# Minibinder design against an AHSA1-like N-terminal domain

The target was a flowering-plant (Mesangiospermae) protein containing an Activator of Hsp90 ATPase AHSA1-like N-terminal domain. Its site comprised β-strands bearing hydrophobic and charged side chains, with adjoining loops and a helical segment. A 70-residue minibinder met this surface with two helices.

Target sequence: MERDGIAKHESSDSSTNYRYWVRESGEGAAPPPVPKKLSADDVSKQQASQTNPSLGSVWNKAGTWEEKNLNAWASSRIKELLTSLGRIEFSNGKADIYEVSRCTGDAFLVTVRNKKRFSYTYELTIRFKGEWMVQEEMKNIKGHICVHEFMFGELDELQMDVNLSEAKDLPGNVKSGIIKDMKSILPAICDKLLRFEDELKNM

Starting binder: GKREHRATVEEMIEYSQTVEALLGRAVEILRQGGDPDDEGATRREHRRFLWYLEILADDLAEVTREIAAQ

Modelled complex:
Amino acid sequence: MERDGIAKHESSDSSTNYRYWVRESGEGAAPPPVPKKLSADDVSKQQASQTNPSLGSVWNKAGTWEEKNLNAWASSRIKELLTSLGRIEFSNGKADIYEVSRCTGDAFLVTVRNKKRFSYTYELTIRFKGEWMVQEEMKNIKGHICVHEFMFGELDELQMDVNLSEAKDLPGNVKSGIIKDMKSILPAICDKLLRFEDELKNM
Amino acid sequence: GKREHRATVEEMIEYSQTVEALLGRAVEILRQGGDPDDEGATRREHRRFLWYLEILADDLAEVTREIAAQ
């Protein structure tokens, strides 16, 4: 099948009715009844596009370009790797990474004449909860990390922001210290994302 | 080895048709403008098609050099 909803390039196909070269010359016989042109259904098999022969030629066929959408695997793997960071300890506190609440983006593999090329773009929200010592009392703190949009091959430019939830009662210097602690985990996040990128490249 | 085959005219026509179809899809997507309710998805889709065009340009340059060396 083809597909094709527009007759533009196919409507002229009639001029080819190729199935009939006109080989009528020697054959005589009855014309082949149908053209089983077959072509059709199997589109799924696909078709049969032009008449080129073919095995083994990297030039042939509609299979010259192949695309694979990897978003389901990639988003799941990113979440798994980042939650595996688990508990992180700081000099005056600790935090647990427990959820990637947003993982928005896409990932693709394109193969062209046996050469693979990969791409992804993602942005993330990562939830954390923890405890910090504030004036001799442990305070429970929650928040999230926003990882800015990042793309294949650009993990050395990764950026993040930290936001604290319901921290109105904390002094500003305490908030800044907690944010500084949480920002210090960027290298650990980057290491997990580098692992993801390495796994993608080995697909 | 692996590159013993030289392109025939028929193979070059088939490749050109694949290029034409991909370019037509890219133009159509860019004309549509995208989903006004999701600017991020629109930006990613445009970036993806730019990336396809870059892959295609690289591959066409390589194919052109291969043909010129025949």

All structures and binding outcomes here were computed rather than measured. Each mutant was made from and compared with the template, meaning the best design up to that point.

## The margins of the interface

The mutant p.Glu11Arg/p.Glu45Ala was expected to be a stronger binder and became the template. In binder helix 1, Glu11 had hydrogen-bonded to target Ser57 and rested against Trp59 and Asn60, whereas Arg11 held no lasting contact. Position 45 in helix 2 had none before or after. The binder shifted, bringing its Ala21 onto target Trp65 and taking its Ala7, Met12 and Tyr15 off target Trp59. These contacts did not explain the gain, and neither swap could be credited alone.

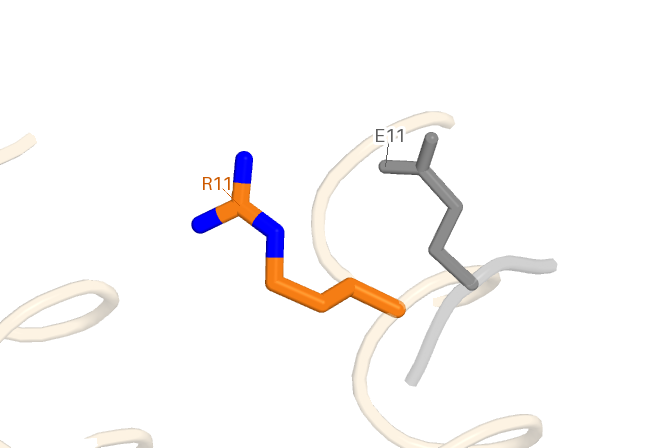
The p.Glu11Arg swap, with the old binder overlaid on the new pose, the old side chain gray and the new one orange; target residues, otherwise blue, were too distant to draw. Each close-up shows one of several predicted models, with close polar atoms joined by dashes; the text follows the consensus of the predictions, so the two can differ.

With p.Gly40Ala, predicted binding was essentially unchanged, and the template stayed. Gly40 in helix 2 had no regular partner, and alanine only grazed target Glu123, while a shift brought binder Tyr15 against target Arg113.

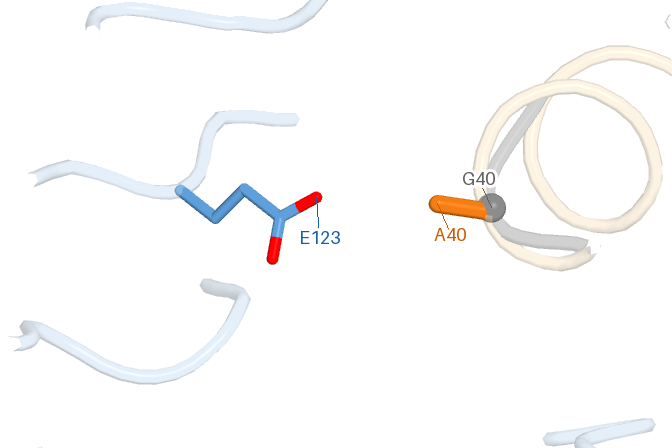
The p.Gly40Ala swap near target Glu123, with the binders overlaid.

## The basic patch and helix 1

A far weaker binder was expected from p.Glu28Trp/p.Ile55Asn. In helix 2, Ile55 had lain against target Val110 and Arg117; asparagine hydrogen-bonded to Arg117 but left Val110. Binder Asp58 lost its salt bridges to target Lys115 and Arg117, although binder Glu62 and Asp59 took them up. In helix 1, Trp28 merely brushed target Thr51, where glutamate had made no stable contact. Lost hydrophobic packing at position 55 was a plausible cause, though it was not isolated.

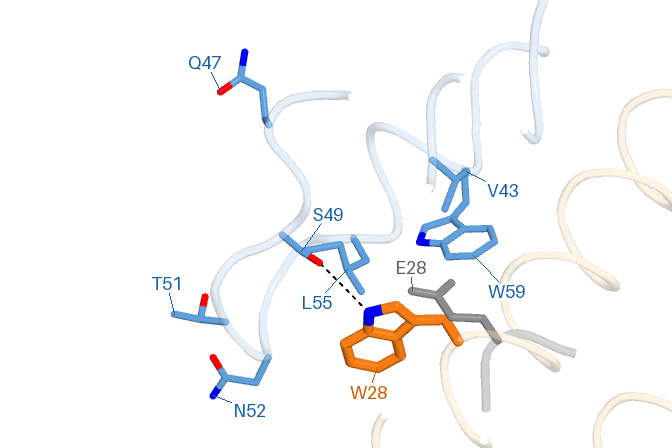
The p.Glu28Trp swap, with target residues including Gln47, Ser49, Thr51 and Asn52.

The swap p.Asp59Glu left expected binding about the same and was not kept. Binder Asp59, in helix 2, had touched target Val112 and paired with Arg113. The longer glutamate also reached target Lys115 and Arg117, but binder Asp58 lost its bridge to Lys115, so the extra pairing may partly have been a trade.

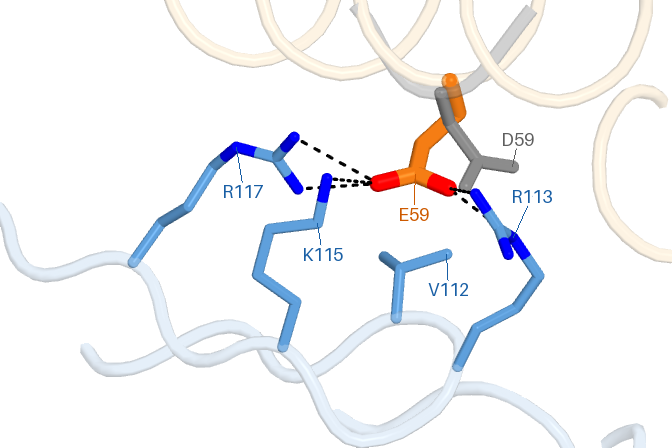
The p.Asp59Glu swap, overlaid among target Val112, Arg113, Lys115 and Arg117.

The helix 1 pair p.Ala21Lys/p.Arg25Trp was expected to make a weaker binder. Both original residues had touched target Trp65, and Arg25 had formed a salt bridge with target Glu67. The binder adopted a different pose, with its Lys21 against target Pro33 and its Trp25 against Glu67, whose charge tryptophan could not complement. Either swap could have been responsible.

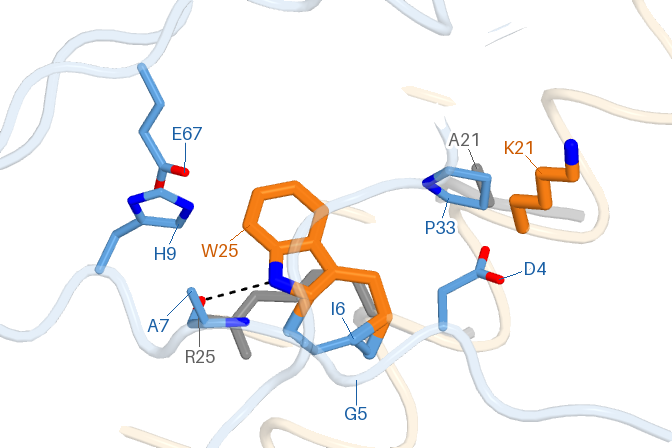
An overlay of p.Ala21Lys/p.Arg25Trp, with target residues including Ile6, His9, Pro33 and Glu67.

For p.Asp59Trp, the prediction was also a weaker binder. Tryptophan still lay against target Val112 and Arg113, but the salt bridge was gone. Bulk apparently could not replace a negative charge beside this basic patch.

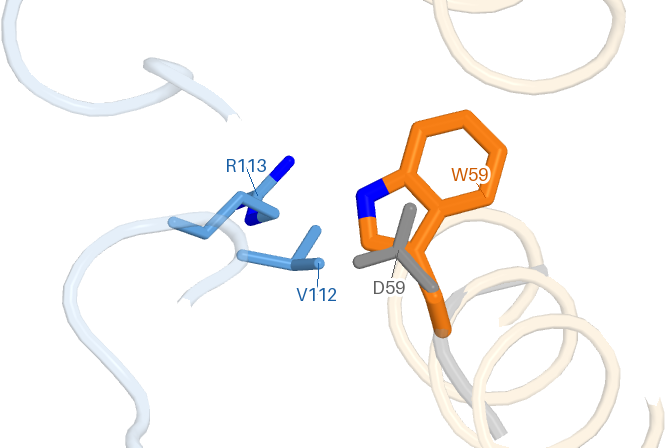
The p.Asp59Trp swap, overlaid beside target Val112 and Arg113.

Expected binding fell with p.Arg25Gln/p.Glu39Tyr. Binder Gln25 stayed against target Trp65 but offered Glu67 a neutral hydrogen bond in place of a salt bridge. Position 39 in helix 2 had no persistent contact in either form. The lost charge pair was a likely cause, consistent with the Trp25 mutant, although Tyr39 could not be excluded.

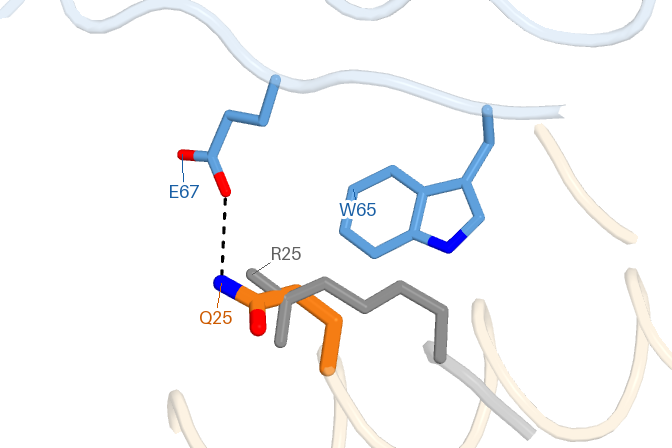
The p.Arg25Gln swap beside target Trp65 and Glu67.

The mutant p.Leu30Gly/p.Asp59Gln was expected to be a weaker binder. Glutamine kept target Val112 but reduced the Arg113 salt bridge to a hydrogen bond. Glycine removed the contact of binder Leu30 with target Trp21 and may have loosened helix 1. Binder Arg44 and Asp58 also lost their bridges to target Asp106 and Lys115, leaving several possible causes.

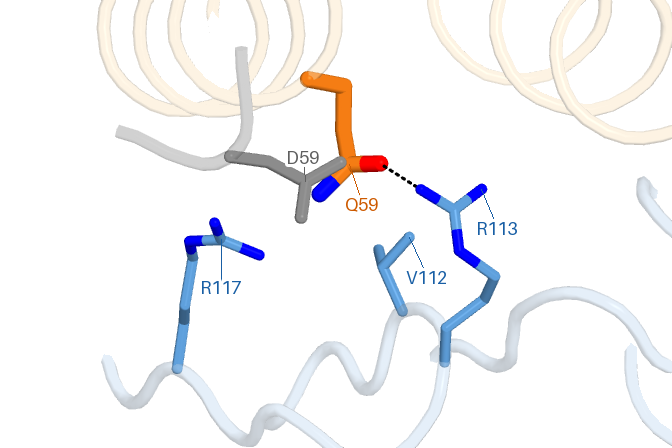
The p.Asp59Gln swap with target Val112, Arg113 and Arg117.

## Along helix 2

Neither a stronger nor a weaker binder was expected from p.Arg47Leu/p.Asp59Glu, so the template stood. Leucine preserved the contact of binder Arg47 with target Met151 but gave up its bridge to Glu149. Binder Glu59 again paired with target Arg113, Lys115 and Arg117. Because that swap had been neutral alone, the Arg47 bridge seemed dispensable here.

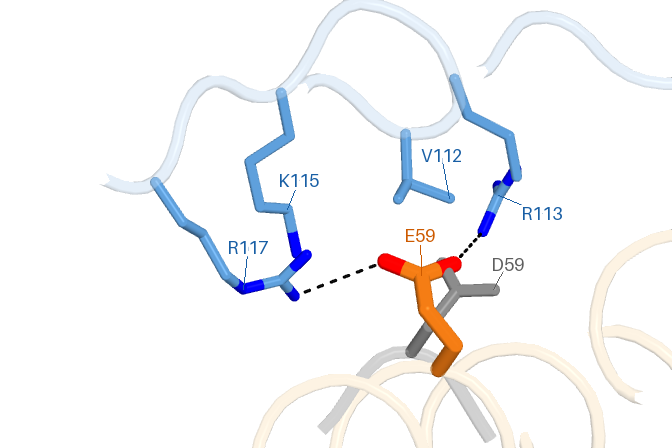
The p.Asp59Glu swap facing target Val112, Arg113, Lys115 and Arg117.

Likewise, p.Glu66Thr made little difference to predicted binding and was set aside. Near the end of helix 2, Glu66 had paired with target Arg113, while threonine found no steady partner. Binder Asp59 may have served that arginine well enough.

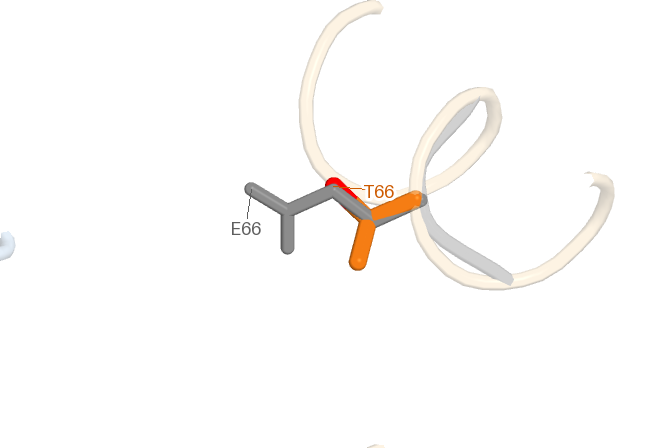
An overlay of p.Glu66Thr, with no target residue near enough to draw.

The pair p.Gln32Tyr/p.Arg48Trp was expected to bind about as well as the template and was not adopted. Position 32 in helix 1 made no sustained contact either way. Binder Arg48 had bridged to target Glu67 and leaned on Phe108. Tryptophan lost the bridge but spread over target Asp106, Phe108, Ser119, Tyr120 and Thr121, perhaps compensating through broader packing.

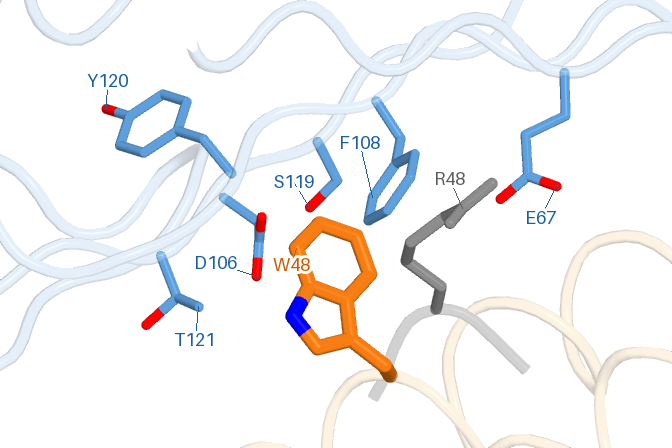
The p.Arg48Trp swap with target Glu67, Asp106, Phe108, Ser119, Tyr120 and Thr121.

With p.Arg48Ser/p.Tyr52Asn, a much weaker binder was expected. Binder Arg48 and Tyr52 had both engaged target Glu67 and between them covered Phe108, Trp65 and Val110. The mutant could not be placed reliably, so its contacts were unknown. Two short polar side chains probably could not fill the same space.

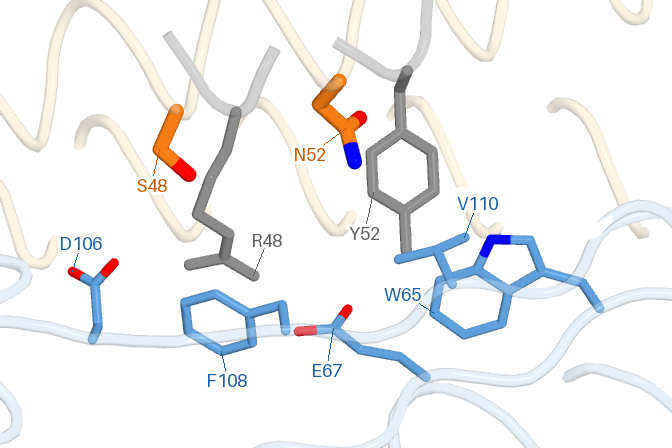
The p.Arg48Ser/p.Tyr52Asn swaps with target Trp65, Glu67, Asp106, Phe108 and Val110.

## Helix 1 and the face of the strands

The swap p.Glu20Ala was expected to give a stronger binder, and this mutant became the template. Neither residue at this helix 1 position made a lasting target contact. As the binder shifted, its Met12, Tyr15 and Glu66 settled against target Trp59, Arg113 and Val58, respectively. Its Arg25 left target Trp65, and its Glu66 lost the Arg113 bridge. The benefit was presumably indirect, perhaps from alanine's preference for helices or the removal of a charge.

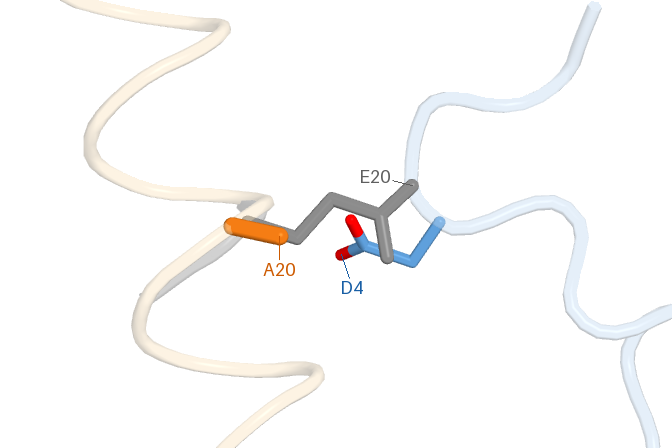
The p.Glu20Ala swap, overlaid near target Asp4.

Predicted binding dropped sharply with p.Trp51Thr. From the middle of helix 2, Trp51 had spanned target Phe108, Val110, Arg117, Phe118 and Ser119, of which threonine reached only Phe108. The broad indole ring seemed necessary to cover these strands.

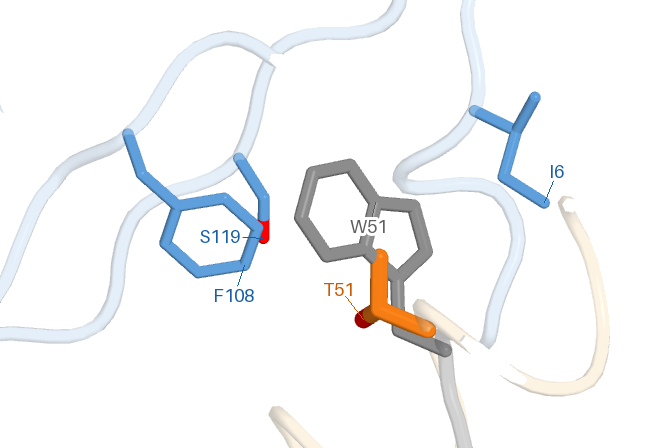
An overlay of p.Trp51Thr with target Ile6, Phe108 and Ser119.

The mutant p.Arg25Asn/p.Arg44Tyr was expected to be a far weaker binder. Binder Arg25 had paired with target Glu67, and Arg44 in helix 2 had paired with target Asp106 while lying across Gly105 and Thr121. In a different pose, Asn25 touched target Trp65 and Tyr44 hydrogen-bonded to Asp106. Losing both charge pairs may have removed what oriented the helices.

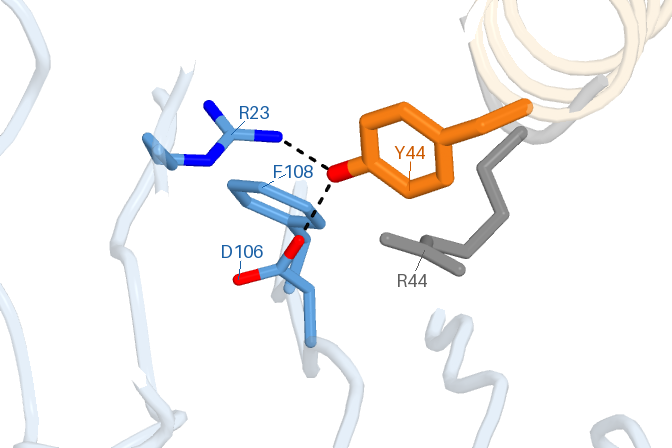
The p.Arg44Tyr swap, overlaid near target Arg23, Asp106 and Phe108.

A much weaker binder was also predicted for p.Tyr52Lys. Binder Tyr52 had hydrogen-bonded to target Glu67 and pressed against Val110. Lysine formed a salt bridge with Glu67 and touched target Trp65, but it left Val110 and the binder sat differently. The added charge pair seemed a poor substitute for a ring that both packed and hydrogen-bonded.

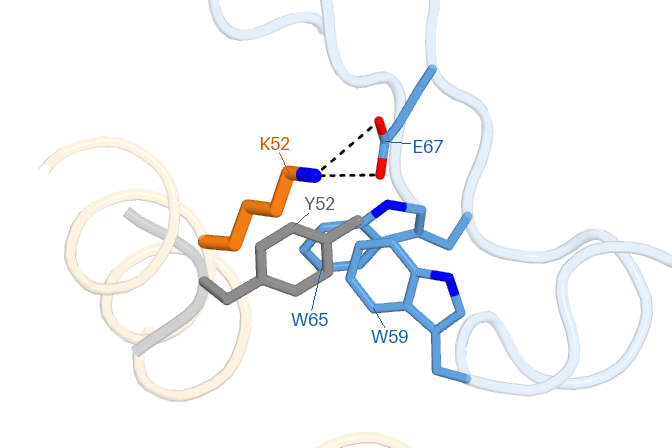
An overlay of p.Tyr52Lys with target Trp59, Trp65 and Glu67.

For p.Glu10His/p.Trp51Gln, expected binding was far weaker. Position 10 in helix 1 had no stable contact before or after. Binder Gln51 kept target Phe108 and Ser119 and hydrogen-bonded to Thr121 and the Tyr120 backbone, but lost Val110, Arg117 and Phe118. Together with the threonine mutant, this suggested that smaller polar residues could not replace tryptophan's coverage.

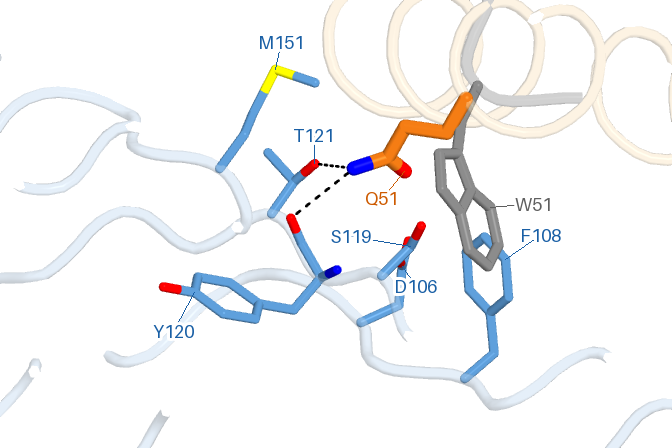
The p.Trp51Gln swap, overlaid among target Asp106, Phe108, Ser119, Tyr120, Thr121 and Met151.

The helix 1 pair p.Arg11Leu/p.Thr18Tyr was expected to yield a much weaker binder. In this template, binder Arg11 rested on target Trp59, as did its leucine replacement. Binder Thr18 had touched target Trp65 and hydrogen-bonded to the Ala62 backbone. Tyrosine lost that bond while contacting target Gly63, Thr64, Trp65 and Val112, and binder Met12, Tyr15 and Ala21 each lost a contact. The larger ring may have displaced the helix, although it was not tested alone.

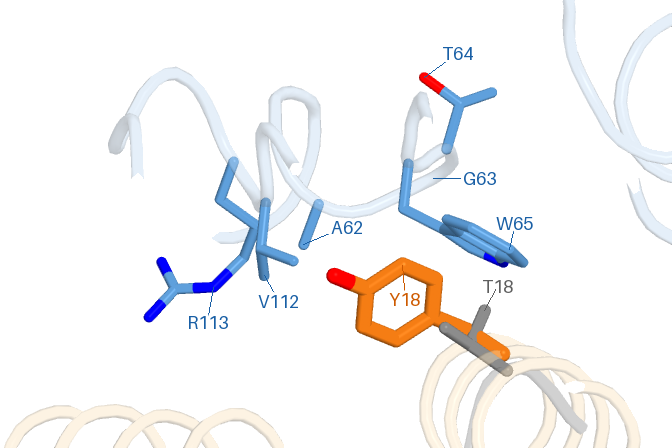
An overlay of p.Thr18Tyr with target Ala62, Gly63, Thr64, Trp65, Val112 and Arg113.

## The whole interface

The best design carried p.Glu11Arg/p.Glu20Ala/p.Glu45Ala. It was expected to be a far stronger binder than the starting design, and its interface was modelled with confidence.

Final binder: GKREHRATVERMIEYSQTVAALLGRAVEILRQGGDPDDEGATRRAHRRFLWYLEILADDLAEVTREIAAQ

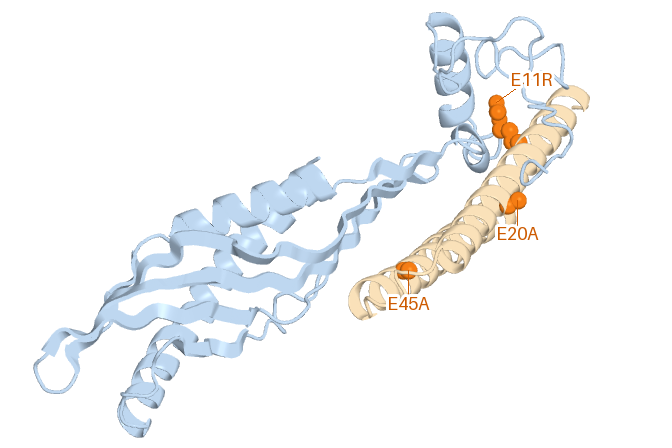
The final complex, with the target pale blue, the binder pale orange and side chains that differed from the start as orange spheres.

The predictions favored a hydrophobic center on binder helix 2, with Trp51 across target Phe108 and Val110 and Tyr52 linking Val110 to Glu67. Single swaps supported both, as well as an acidic residue at binder position 59 facing target Arg113. Paired swaps suggested, less directly, a hydrophobic residue at binder position 55, a large one at 48, arginines at 25 and 44 for target Glu67 and Asp106, and a small hydrogen-bonding residue at 18.

The predictions disfavored replacing the central aromatics with polar or charged side chains, even when new hydrogen bonds or salt bridges formed, and neutralizing binder position 59. The salt bridges from binder positions 47 and 66 appeared expendable. The predicted gains came from replacing glutamates outside the center while leaving the center intact.